Single edits to a minibinder against universal stress protein A

The target was bacterial universal stress protein A. The site comprised an exposed strand near its C-terminus, the loop leading into that strand, and a neighbouring helix.

Target sequence: MSLYKKILLLLDCSKVDEVIIDHVLKLSQIHKSSVHLFHVVHAHTLDQERYLIEKTKECFEKAENFFKDNQIEVTNSYKLGEPEDEVLKIVNEGNWDLVCLATHGHKGIKDFLEGSVSDVLKHSTDKPILMIRGKLK

Starting binder, 94 residues: MTIKENVEEFKREARELFAKSKRKGIDREGILKVLAGAYDKFLELKEKNPKKKNIEVPFSLIVDGEPLPIKINANPLAFRNILLHVLMVILKEN

All structures and changes in binding described here were computed predictions, not experimental observations.

In the starting model, the binder's second strand paired with the target's strand through backbone hydrogen bonds, from binder P69, K71 and N73 to target R133, M131 and I129, respectively. The binder's third helix lay against target residues from H23 to H31, and also reached L3, Y4, L98 and P128. A binder loop met target T125 and D126. Each candidate carried one edit to the best design so far, called the parent, and was compared with it.

(1) With V89Q, the binder's predicted association with the target deteriorated sharply. In the parent, V89 on the third helix packed against target H23, K26 and L27. Glutamine offered a longer, polar side chain in place of a compact hydrocarbon, and the candidate could not be placed on the target with confidence. The amide may have been poorly suited to such close packing. The starting design remained the parent.

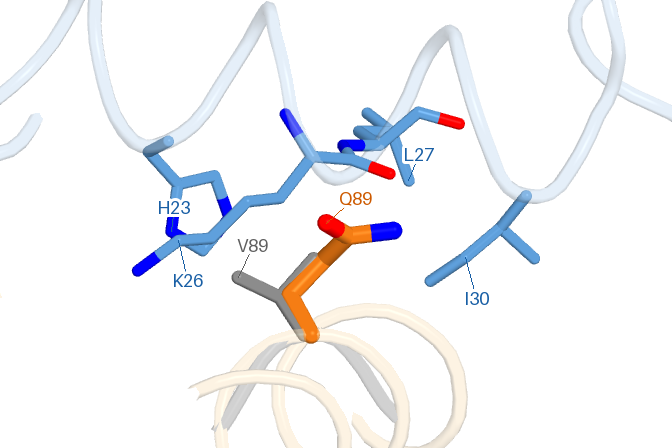
V89Q, laid onto the parent's pose, near target H23, K26, L27 and I30, with the old side chain gray, the new one orange and target residues blue. Only one of the repeated predictions is pictured each time, with dashes for its possible hydrogen bonds; the text counts only contacts that most of the models share.

(2) When V89L was computed against the parent, the outcome was strongly negative for binding. Leucine kept the hydrophobic character of the valine that met target H23, K26 and L27, yet no reliable complex emerged, and the edit was dropped. Taken with the glutamine result, this suggested that the position was limited by size or shape, and that hydrophobicity alone was insufficient.

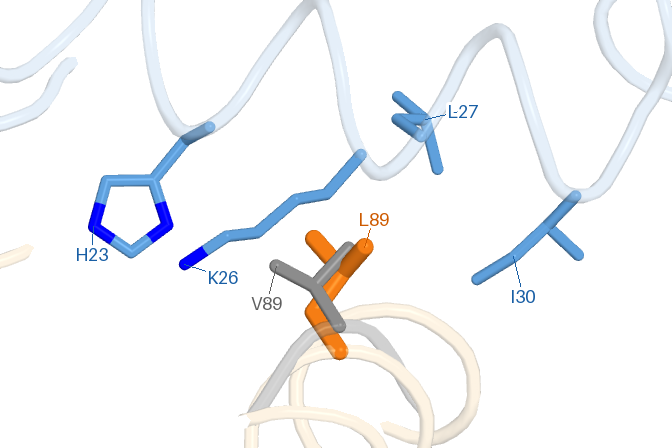
V89L beside target H23, K26, L27 and I30.

(3) For N54P, the predicted binding verdict was highly unfavorable. N54, in a binder loop, had formed a hydrogen bond to the backbone of target T125. Proline cannot donate a hydrogen bond and also restricts the shape of a loop. Either effect could have contributed, but the candidate's pose was too uncertain to distinguish them. N54 was retained.

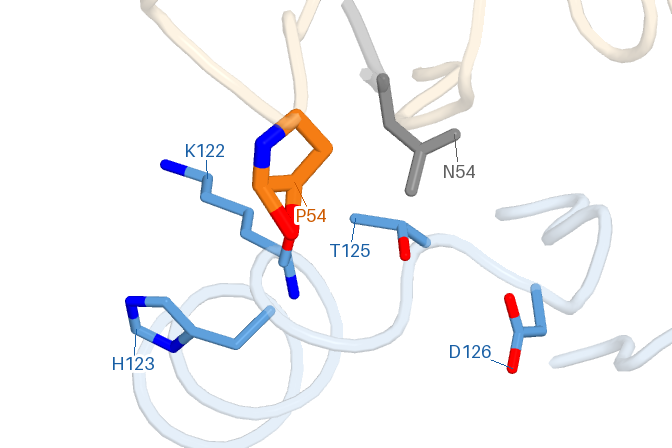
N54P with target K122, H123, T125 and D126.

(4) Predicted binding after K53R was on par with that of the parent. The lysine, in the same binder loop, formed a salt bridge with target D126, and arginine reproduced it. A long, positively charged side chain of either kind appeared to satisfy this aspartate. The parent was unchanged.

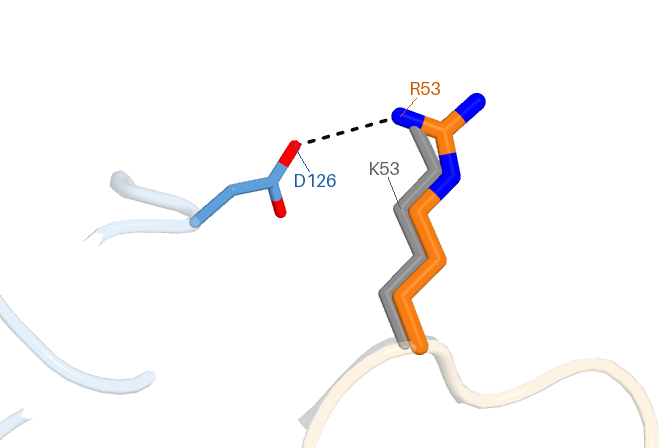
K53R and target D126.

(5) Relative to the parent, H85F gave a much poorer predicted binder. H85, on the third helix, had packed against target Y4, L27 and H31 and hydrogen-bonded to H31. Phenylalanine kept this packing and added target L3, but could not make the hydrogen bond; binder K92 also lost contact with target Q29. The added nonpolar contact apparently did not compensate for losing a polar partner for H31, and the edit was not kept.

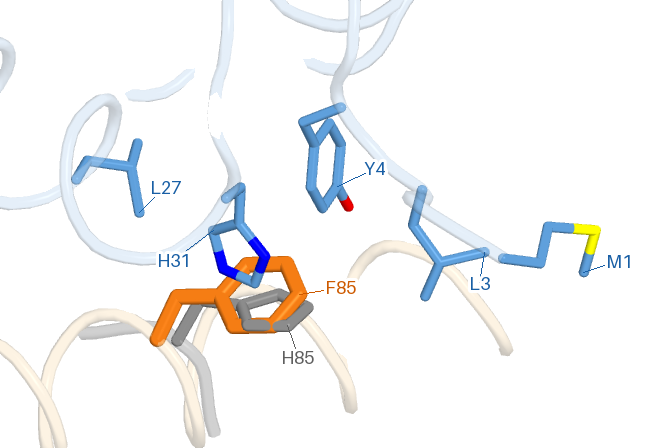
H85F among target M1, L3, Y4, L27 and H31.

(6) Given A74M, modelled binding dropped steeply. A74, on the binder's second strand, rested against target P128, next to the paired backbones. The methionine candidate had no dependable binding geometry. A long side chain may have found too little room where a methyl group had fitted, and alanine stayed in place.

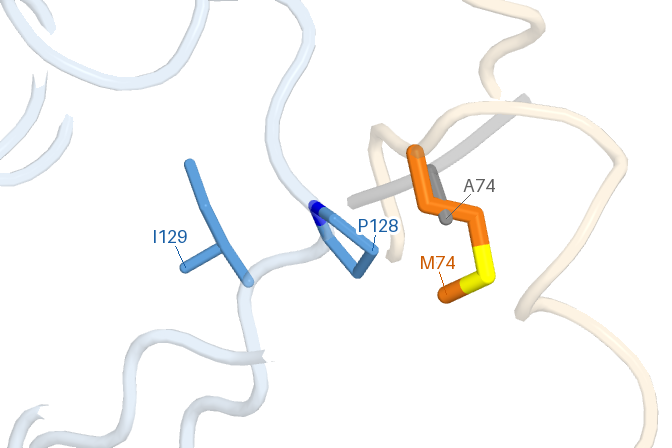
A74M next to target P128 and I129.

(7) With E56Y, the predicted association weakened. E56, on the binder's first strand, had formed a salt bridge with target K122. Tyrosine instead packed against K122 and M131, while binder H85 gained contact with target L3 and binder V86 with target L130. Pairing with the lysine's charge seemed to be worth more than this additional packing, so the glutamate remained.

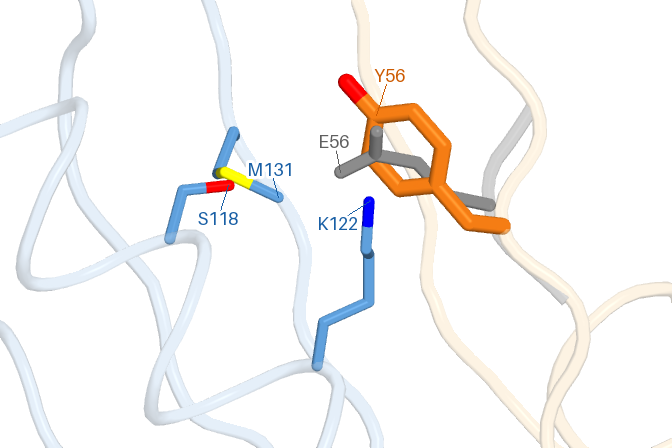
E56Y with target S118, K122 and M131.

(8) Evaluated against the parent, I72M was strongly negative for predicted binding. I72, on the second strand, only grazed target I129 and L130, yet its replacement left no trustworthy pose. Such faint contacts did not explain the result. The longer, more flexible methionine might have disturbed the pairing strand, but this was conjecture. The edit was discarded.

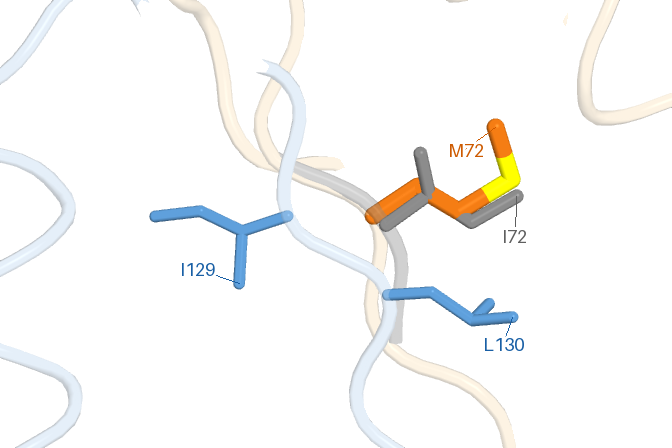
I72M near target I129 and L130.

(9) The computed verdict on A74V was markedly unfavorable for binding. Valine was a smaller step than methionine from the alanine that touched target P128, and it generally suits strands, but the complex again could not be modelled with confidence. Both results were consistent with a space that admitted little more than a methyl group. The parent stood.

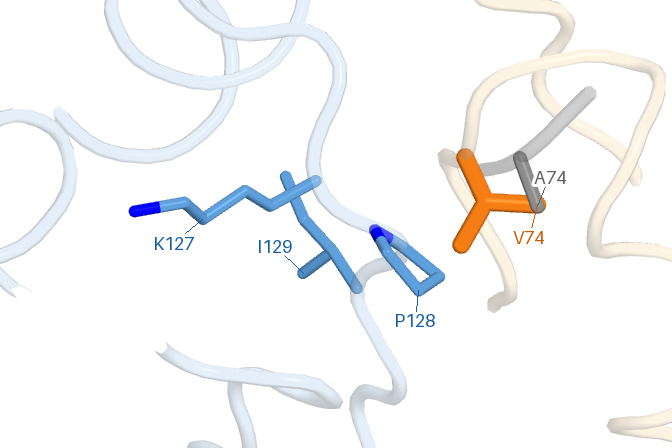
A74V, laid onto the parent's pose, beside target K127, P128 and I129.

(10) Binding after N81M was predicted to match that of the parent. On the third helix, asparagine and methionine each packed against target L3, although binder H85 lost its contact with target L27 in the candidate. A more hydrophobic partner for L3 thus brought no net benefit, and the edit was not carried forward.

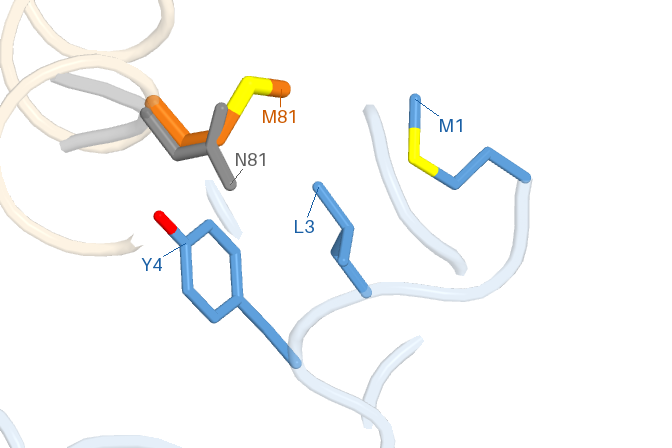
N81M with target M1, L3 and Y4.

(11) Compared with the parent, N54F made the design a weaker binder in the prediction. The phenyl ring packed against target D126, K127 and P128, but the hydrogen bond to the T125 backbone was gone. As with proline, the outcome suggested that this loop position depended on a specific polar contact, which broader packing did not replace. Asparagine was kept.

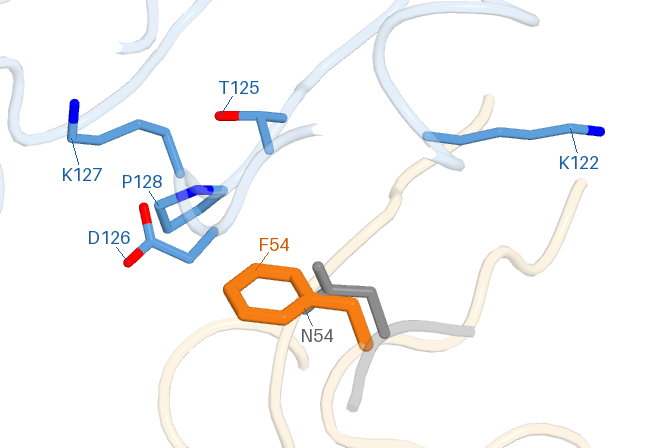
N54F alongside target K122, T125, D126, K127 and P128.

(12) Given M88Q, predicted binding rose. Both methionine and glutamine at this third-helix position packed against target I30. Elsewhere, binder I70 gained contact with target I132, and binder H85 lost contact with target L27. Glutamine may have suited a partly exposed position, offering a similar reach with a more water-compatible tip, although the contacts did not establish a cause. This candidate became the parent.

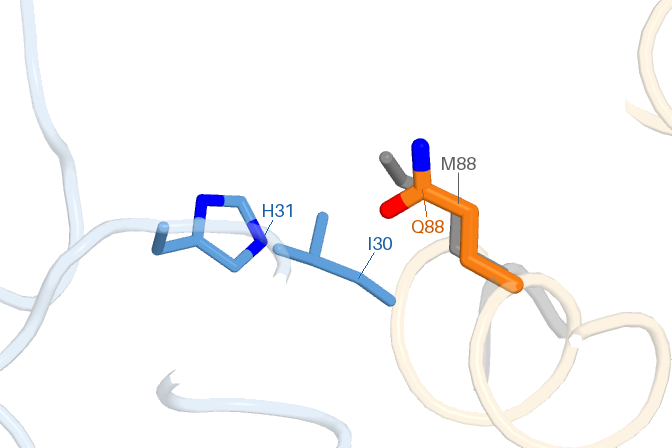
M88Q beside target I30 and H31.

(13) With K92H, the modelled association held steady. In the new parent, K92 on the third helix lay against target K26, Q29 and I30. Histidine kept the contacts with K26 and I30 but no longer reached Q29. Neither that contact nor the lysine's full positive charge appeared essential, and the parent was unchanged.

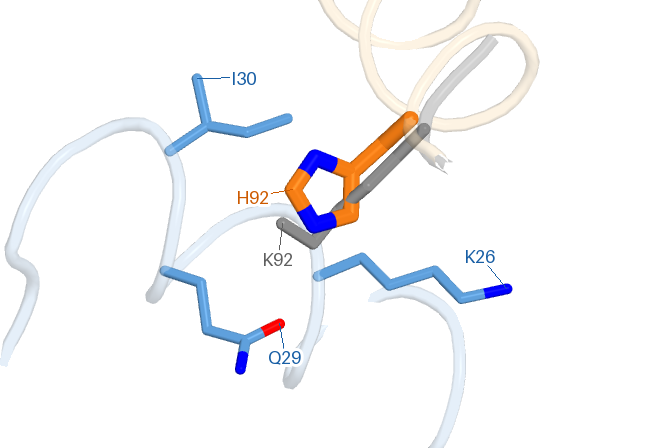
K92H with target K26, Q29 and I30.

(14) When A78V was set against the parent, the computed outcome was negative for binding. Alanine and valine on the third helix both packed against target P128, so the contacts alone did not account for the loss. Valine might have crowded the proline, as suspected at binder position 74, and its branching also makes it less favorable in a helix. The edit was rejected.

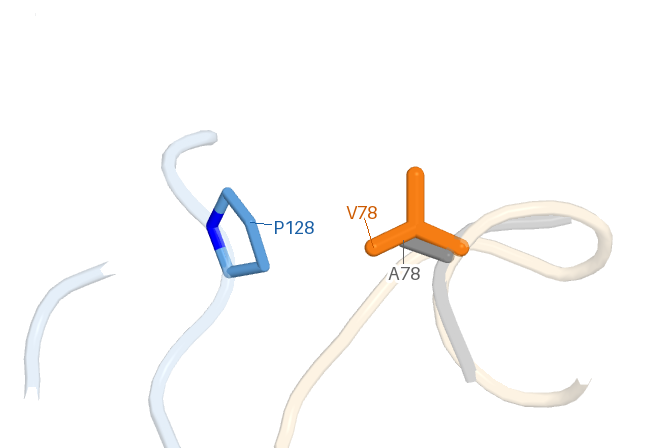
A78V against target P128.

(15) For N54D, the modelled binding verdict was very unfavorable. Aspartate is nearly the same shape as asparagine, but the candidate yielded no credible complex. Its side chain could not donate a hydrogen bond to the backbone of target T125, and it would have brought negative charge near target D126. Proline, phenylalanine and aspartate all lacked asparagine's amide donor, a plausible common cause of their losses. N54 again remained.

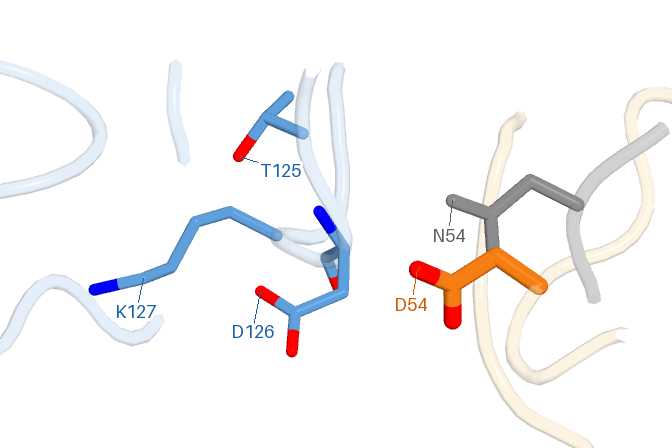
N54D near target T125, D126 and K127.

(16) Predicted binding after H85S was better than that of the parent. In this parent, binder H85 hydrogen-bonded to target Y4 and packed against Y4 and H31. Serine gave up these contacts and formed a hydrogen bond with H31, while binder I70 lost its contact with target I132. Together with the earlier phenylalanine result, this suggested that a well-placed polar group mattered more here than aromatic bulk. The candidate, carrying both M88Q and H85S, became the parent.

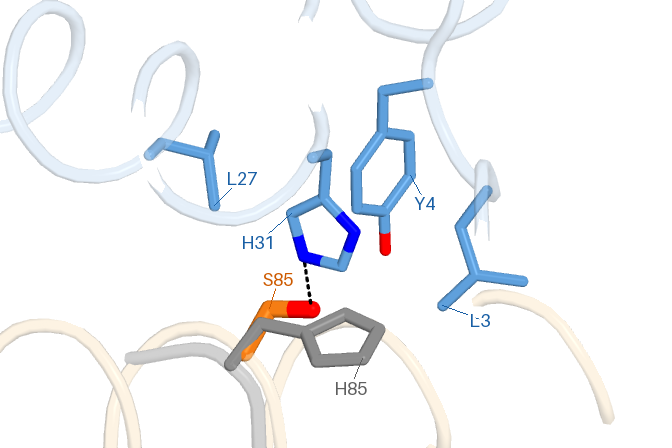
H85S with target L3, Y4, L27 and H31.

(17) Relative to the parent, I72A gave an equivalent predicted binder. Isoleucine had brushed target I129 and L130, whereas alanine brushed only I129, and binder E66 gained a salt bridge with target K135. The large side chain therefore seemed dispensable. The earlier loss with methionine more likely reflected something that residue introduced than the removal of isoleucine. The edit was not adopted.

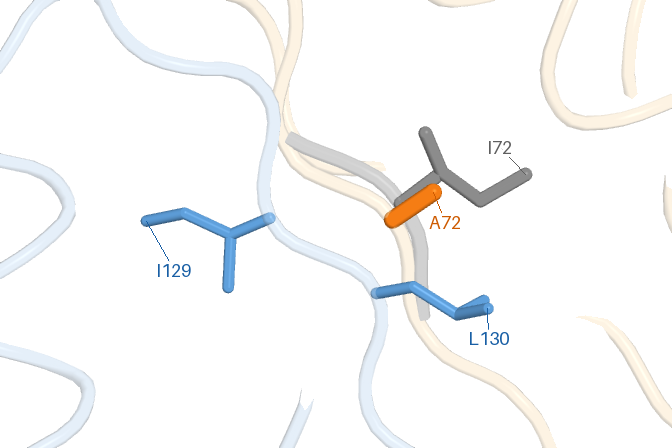
I72A near target I129 and L130.

(18) Given V86I, computed binding stayed level. Valine and isoleucine on the third helix both packed against target H23. Unlike position 89 on the same helix, this position appeared to have room for an extra carbon, though it gained nothing from it. The parent was retained.

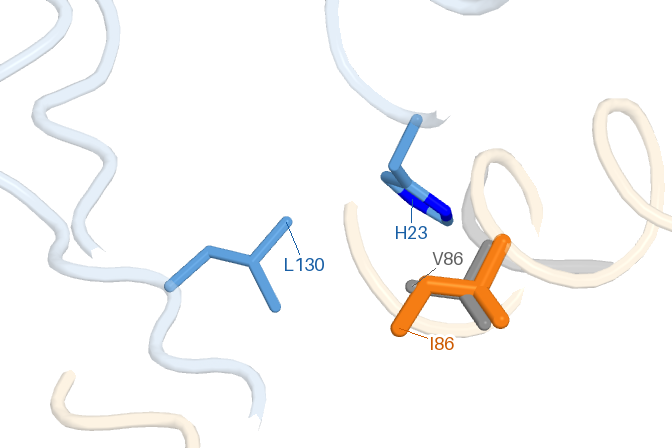
V86I beside target H23 and L130.

The best design overall was candidate 16, which differed from the start by H85S and M88Q. It was predicted to bind far better than the starting design, and its interface was modelled with confidence.

Final sequence: MTIKENVEEFKREARELFAKSKRKGIDREGILKVLAGAYDKFLELKEKNPKKKNIEVPFSLIVDGEPLPIKINANPLAFRNILLSVLQVILKEN

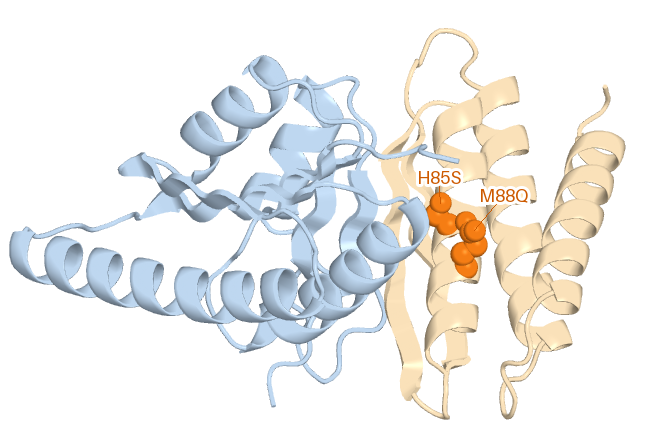
The final complex, with the target pale blue, the binder pale orange and the side chains that differ from the start shown as orange spheres.

Overall, the predictions favored a binder that paired a strand with the target's exposed strand and laid a closely fitting helix alongside it. In the final model, binder P69, K71 and N73 supplied the backbone hydrogen bonds, L68 packed against target I132, and I82 against target L98; none of these positions was varied. Salt bridges from binder K71 to target E114 and from binder E93 to target K26 were likewise untested.

Among the tested binder positions, the predictions favored small side chains where packing was close: alanine at 74 and 78 against target P128, and valine at 89 against target H23, K26 and L27. They also favored specific polar partners, namely asparagine at 54 for the target's T125 backbone, glutamate at 56 for target K122, lysine or arginine at 53 for target D126, and serine at 85 for target H31. Glutamine was preferred to methionine at 88, beside target I30. Positions 81, 86 and 92 tolerated the alternatives tried, and position 72 accepted alanine but not methionine. The changes to avoid, by these predictions, were enlarging the close-packed residues, removing the amide at 54, and trading a hydrogen bond or salt bridge for aromatic packing.